# Designing a minibinder for an Rrf2 family regulator

Charged side chains, polar amides and nonpolar rings lie close together at this site on a bacterial Rrf2 family transcriptional regulator. A binder has to cover the nonpolar surface while finding partners for the polar groups it shields from water.

The target sequence: MLSNTAEYALKAVLYLAERHGGPPVRAGEMADALRIPRNYLAKILHELARSGVLTSARGKLGGFRLARRPREIPLLMVVSRFDRIEARRSCLLGKRECTDRHPCAAHGRWKALGEQTAAFFRDTTVADLLQDGELAA

The starting 73-residue minibinder: GLFLLLKTIQFLNHVEDMYNFQYEWYEREAKEAKEKGLGSEEFLKELKEEFVKEFEEDLEKLFKKFIEEVNNQ

A model of the two together, with the target as the first chain:
């Protein structure tokens, strides 16, 4: 399913989305709140900054913020550096010769599931996951 | 029992994901340093030691969380 790294990336982005419009949030604060190892999360946050999902600021009042509004961030943008969601079109049964032209018994259903999964991450935004109300400050 | 076995497997998968990501991060830093001419033996040794220290700190935290989960079943 989703890797632990990608899951943590998504949790961090959701944490920041709840606080969108407020001051930057430090990695240590997020690590404590989310119960994620500090150095692991710090590296995940920096990778998200390199990909343009987050921005970082230095100094005493520094930290991380979303680089875009939550509604402008598809889930795929968050997880793609950590999980190969779009590349999961291999045969369920592991057969190399299983293709659209030479399918195994499960090929059609597995392909459809993979396409639905990729579409979910492509079409769903961070804002869609915050359905219960207003974004925090 | 089955609970302990499943939690242990989950913990080990977690450690593997964390190690692979952090090791790749370290490898990229080391490669970039060499390409920029900052790759003295001393600097590269310090970078590796920092990676090891940071991973060990993270592993200890993850292990404590695992023990809490097992004890609170």

All structures and binding outcomes here are computational estimates, and none has been measured. Each design mutates the template, meaning the best design so far, and is compared with it. Mutations always refer to the binder.

## The helices around target P37 to K43

Would M18F, in binder helix 1, make a stronger or a weaker candidate? Far weaker, the prediction suggests. Binder M18 rests against target P37 and Y40, whereas the mutant cannot be placed on the target with confidence. A rigid ring may not fit where flexible methionine does.

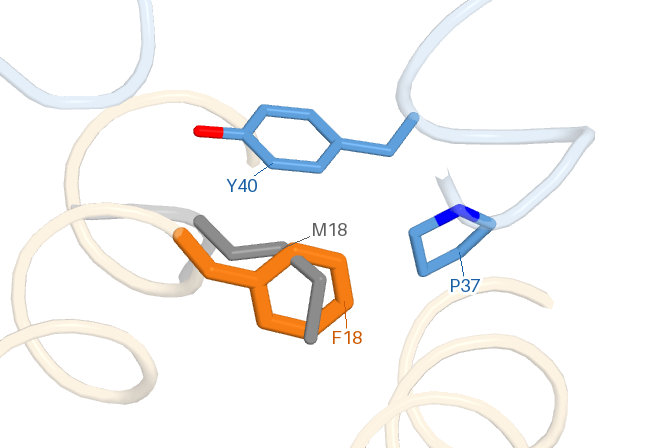
M18F beside target P37 and Y40, with the old side chain gray, the new one orange and target residues blue. Here and below, any dashes link polar atoms that lie close in one sampled model; a bond that most other predictions lack is treated as absent in the text.

Is D58P, in helix 2, affinity-enhancing, affinity-reducing or neutral? It is predicted to be sharply affinity-reducing. Binder D58 touches target P37 and N39, and hydrogen-bonds to the N39 side chain and the backbone of N39 and Y40. No reliable complex emerges with proline, which cannot replace those bonds and may also distort the helix.

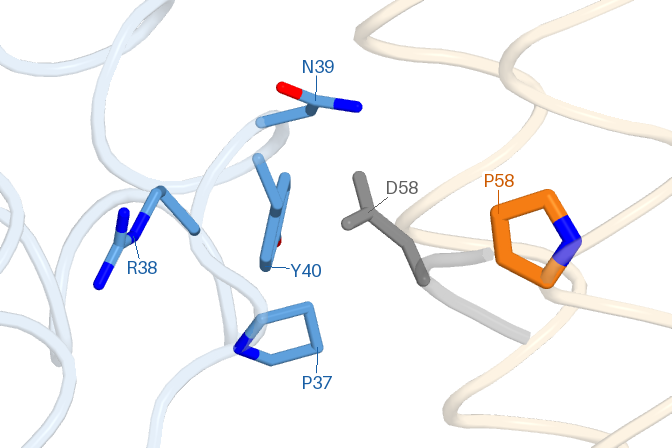
D58P with target P37, R38, N39 and Y40.

Is binding diminished by Q22M, in helix 1? No, predicted binding is enhanced. Binder Q22 lies against target Y40 and hydrogen-bonds to K43, while methionine gives up the bond and packs against both. A nonpolar chain plausibly suits the tyrosine ring and the lysine's hydrocarbon stem. Q22M joins the template.

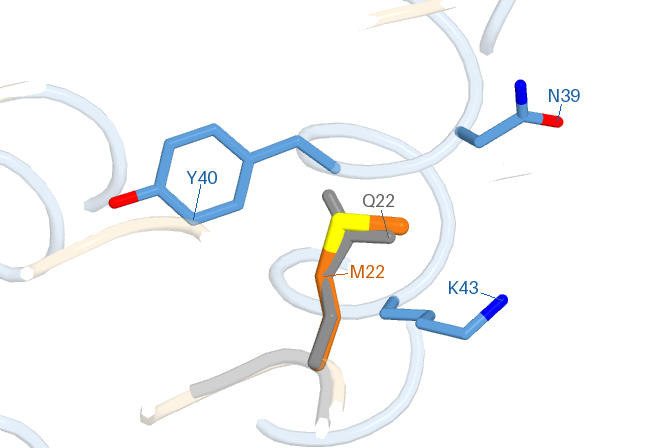
Q22M with target N39, Y40 and K43.

## Along helix 1, from target R50 to N4

Would the W25D design be expected to bind less well than the template? Yes, much weaker binding is predicted. Binder W25 leans on target K43, and the mutant has no dependable docked position. Losing the large ring may cost more packing than this template can spare.

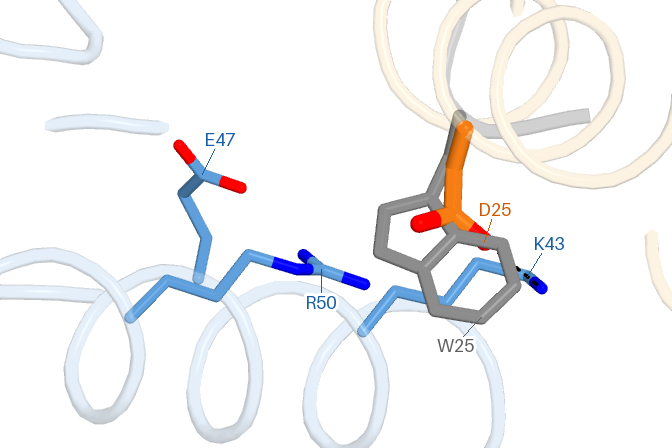
W25D with target K43, E47 and R50.

Would W25D, R28E and K64G together make a stronger or a weaker candidate? Much weaker, by the computed estimate. Besides the W25 packing, the template has binder R28 salt-bridged to target E47, though close to the positive R50 and R81. Binder K64, in helix 2, has no lasting contact. The mutant's placement is uncertain, so there is no telling whether the new acids find partners.

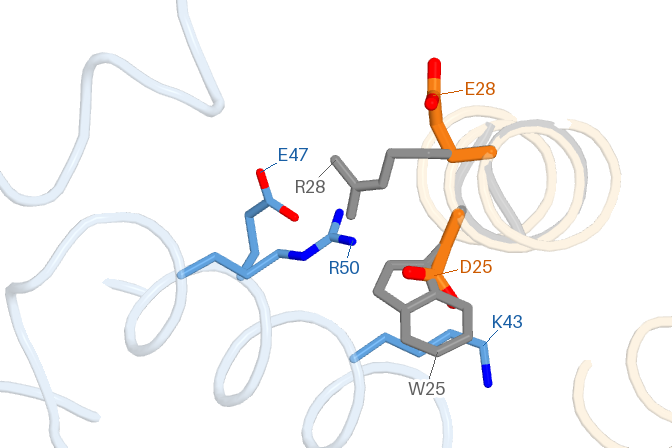
R28E and W25D laid onto the template's pose, with target K43, E47 and R50.

How would one classify the effect of D17Y on affinity? As strongly affinity-reducing, in the prediction. Binder D17 hydrogen-bonds to both the backbone and the side chain of target N4. Tyrosine yields no convincing complex, probably because a bulky ring cannot reproduce the geometry of a short carboxylate.

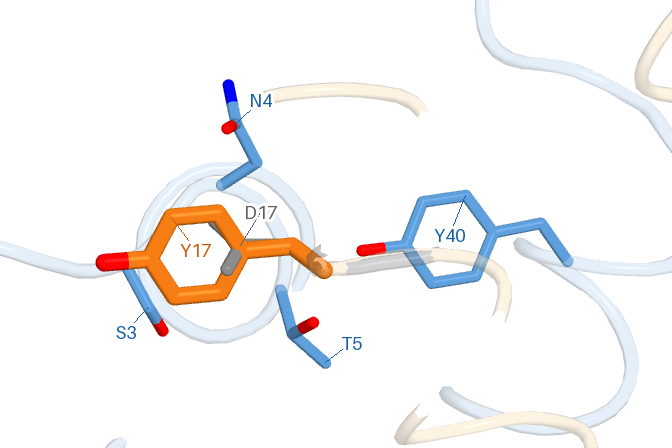
D17Y with target S3, N4, T5 and Y40.

## Across both binder helices

Is binding diminished when helix 2 carries E54Q, D58F and E68D? Yes, predicted binding is greatly diminished. The mutations remove the charge that pairs binder E54 with target K43, and the D58 carboxylate that holds target N39 and Y40. Binder E68 has no consistent contact in this template. No trustworthy arrangement results, and either loss could contribute.

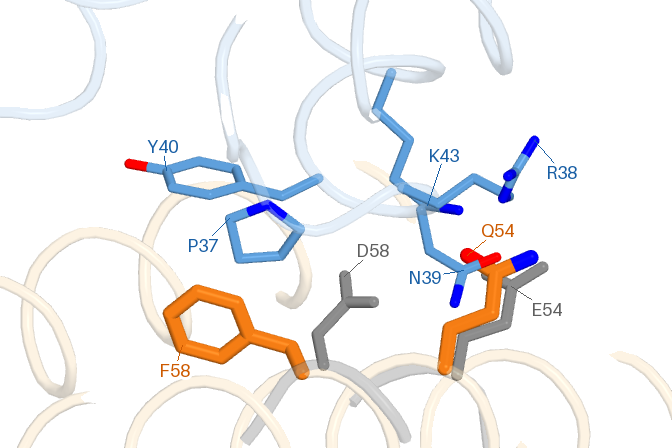
D58F and E54Q laid onto the template's pose, with target P37, R38, N39, Y40 and K43.

Would a design with F21Y, R28E and K65Q be expected to bind less well? Yes, weaker binding is expected. Binder Y21 keeps the phenylalanine's contacts with target T5, Y40, K43, I44 and F82, but not E47. Binder E28 only grazes target R50, and the salt bridges from binder 28 to target E47 and from binder E32 to target R50 disappear.

Meanwhile, binder Q65 hydrogen-bonds to the backbone of target R35, and binder W25 and K61 gain packing on target H46 and P37, respectively. The lost bridges may outweigh these gains, though no single mutation can be blamed.

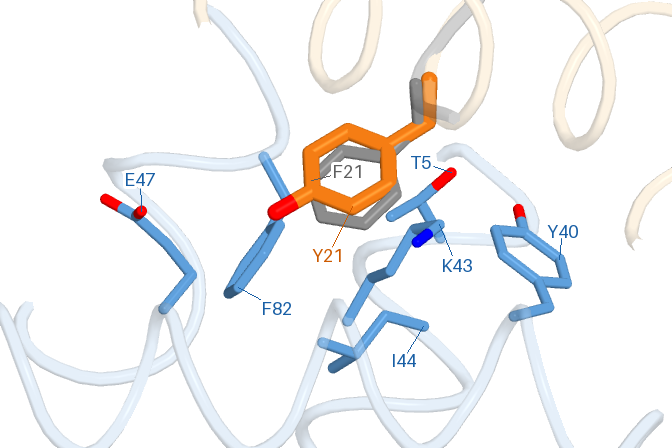
F21Y with target T5, Y40, K43, I44, E47 and F82.

Would L62F, in helix 2, make a stronger or a weaker candidate? Weaker, as modelled. Both side chains pack against target P37, and binder H14 even gains a hydrogen bond to target N4. The contacts do not explain the decline.

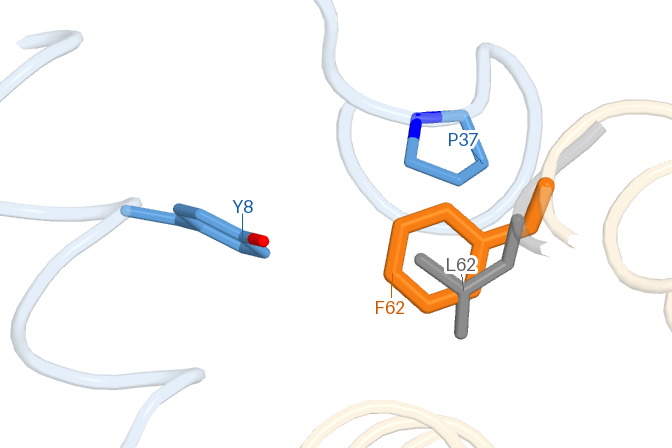
L62F with target Y8 and P37.

Do D17E, W25D and A30K, all in helix 1, enhance affinity, reduce it or leave it alone? They are predicted to reduce it. The design lengthens the acid that holds target N4 and removes the ring lying on target K43, while binder A30 has no regular contact to lose. With the bound arrangement unresolved, the effects cannot be separated.

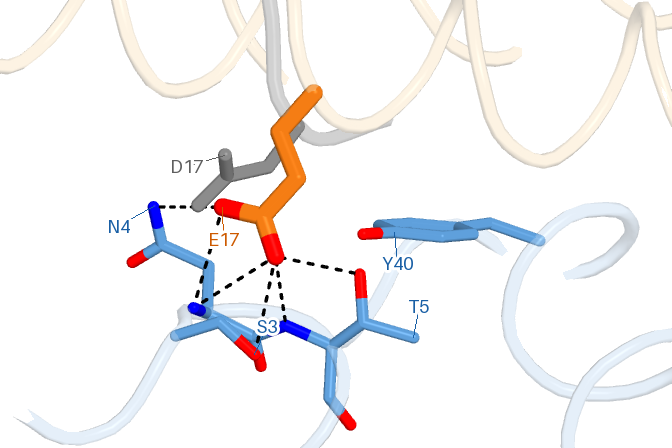
D17E with target S3, N4, T5 and Y40.

## Helix 2 and the target loop from R35 to P37

Is binding diminished by K61F? No, predicted binding is greatly enhanced. Binder K61 makes no persistent contact, whereas phenylalanine lies across target R35, I36 and P37. Binder H14 also gains a hydrogen bond to target N4. The ring probably buries nonpolar loop surface that lysine leaves uncovered. K61F joins Q22M in the template.

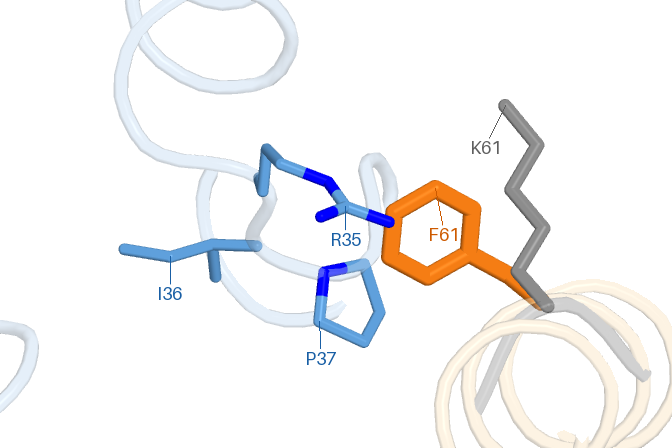
K61F with target R35, I36 and P37.

Would poorer binding be expected from D58L, F61M and E68G together? Yes, far poorer binding is predicted. The design gives up binder D58's hydrogen bonds to target N39 and Y40, the F61 ring on the loop, and the salt bridge that binder E68 makes with target R35 in this template. It finds no reliable placement, plausibly because so much of helix 2's grip goes at once.

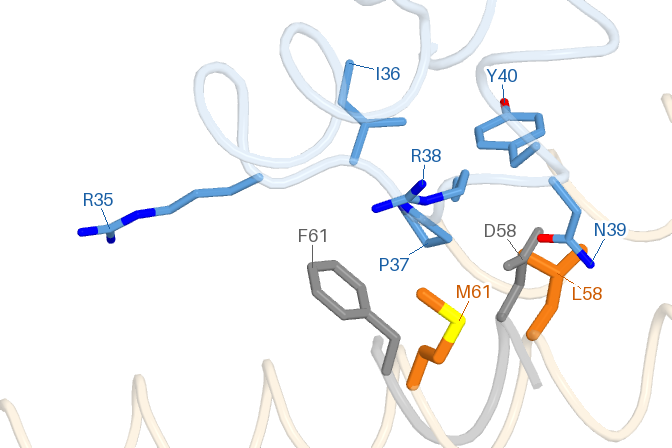
D58L and F61M with target R35, I36, P37, R38, N39 and Y40.

## The interface edges and their surroundings

Would F43G, in binder helix 2, make a stronger or a weaker candidate? Neither, as predicted binding is about equivalent. Neither residue maintains contact with the target, and the template keeps its phenylalanine.

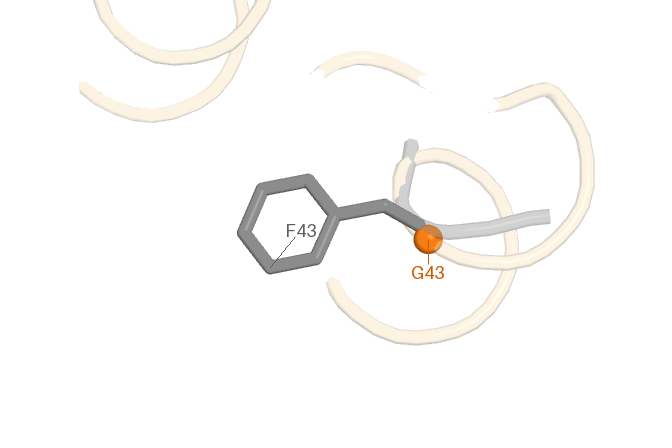
F43G, with no target residue close enough to be drawn.

Is the combination of E24K, W25D and L59K affinity-enhancing, affinity-reducing or neutral? Affinity-enhancing, by the prediction. Binder W25 rests on target K43 and H46. Aspartate still touches K43 and forms salt bridges with target K43 and R50, although binder R28 loses its bridge to target E47. Binder positions 24 and 59 have no steady partner on the target before or after.

An acid suits these positive neighbors, yet the earlier designs containing W25D fare badly. Support from binder F61 or from the two new lysines may make the difference, but no design isolates the cause. All three mutations enter the template.

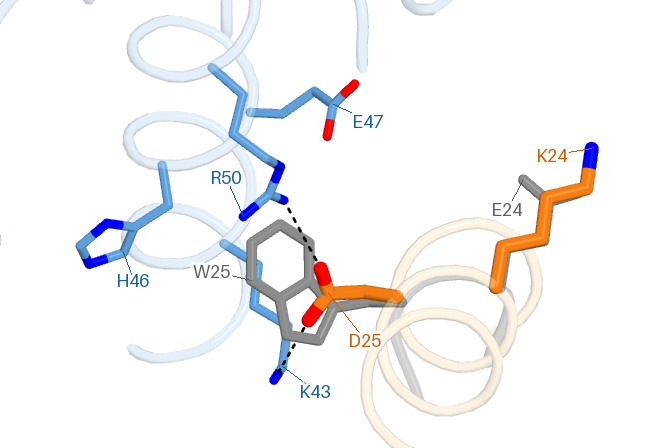
W25D and E24K with target K43, H46, E47 and R50.

Is binding diminished by E41K, in helix 2? No, computed binding is about the same. Neither side chain holds on to the target, which may be why reversing the charge matters little. The template is unchanged.

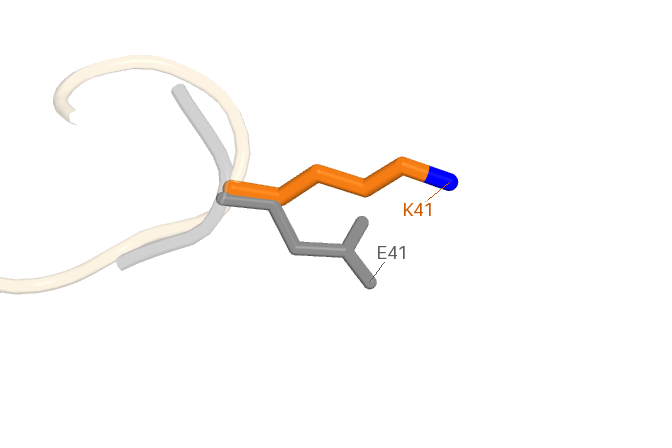
E41K, with no target residue near enough to show.

Would a design with L44M, also in helix 2, be expected to bind less well? No, comparable binding is expected. One nonpolar residue replaces another without any sustained target contact, and the mutation is not kept.

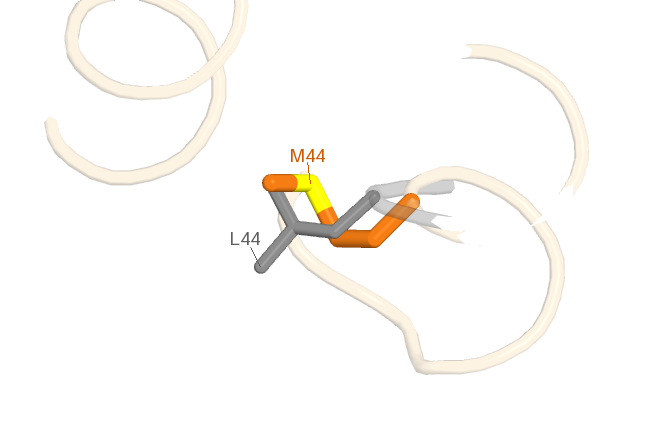
L44M, with no target residue within drawing range.

Would D17V, R28A and F61V make a stronger or a weaker candidate? Weaker, the prediction indicates. Binder V17 only brushes target N4, T5 and Y40, without aspartate's hydrogen bonds. Binder A28 no longer reaches target R50, and binder D25 loses its bridge to that residue. Binder V61 retains target P37 but not R35 or I36. Any of these losses could contribute, and the template stands.

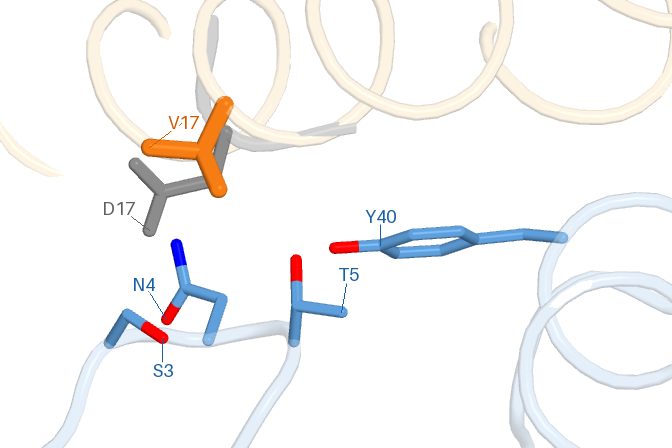
D17V with target S3, N4, T5 and Y40.

## The whole interface

The best design overall carries Q22M, E24K, W25D, L59K and K61F, and is predicted to bind far better than the starting minibinder, with a confidently modelled interface.

Its sequence: GLFLLLKTIQFLNHVEDMYNFMYKDYEREAKEAKEKGLGSEEFLKELKEEFVKEFEEDKEFLFKKFIEEVNNQ

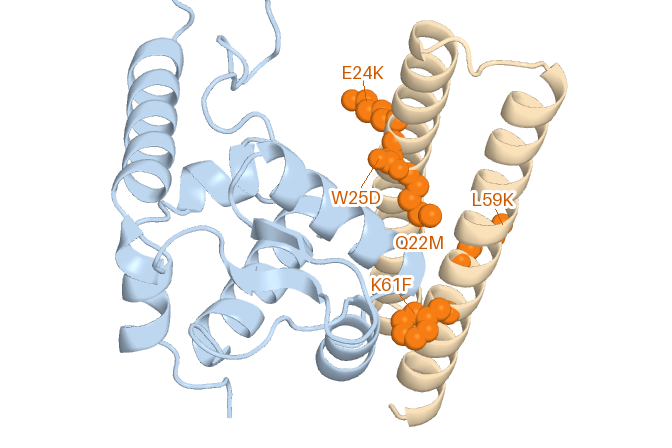
The final complex, with the target pale blue, the binder pale orange and the side chains that differ from the start as orange spheres.

The predictions favor short acids at binder positions 17 and 58, where aspartates hydrogen-bond to the target backbone at N4 and at N39 and Y40. Between them, they favor a nonpolar center of flexible M18 and M22 and aromatic F21 around target Y40. Phenylalanine at binder 61, covering the target loop from R35 to P37, gives the clearest gain, and leucine is preferred to phenylalanine at 62.

Around this center, binder E54 and E68 pair with target K43 and R35, though neither is tested alone. Aspartate at binder 25 can bridge target K43 and R50, but is favored only in the company of binder K24, K59 and F61. The substitutions tried at binder 41, 43 and 44 make little difference. The predictions argue against phenylalanine at binder 18 or 62, against replacing D17 or D58, and against giving up several interface contacts at once.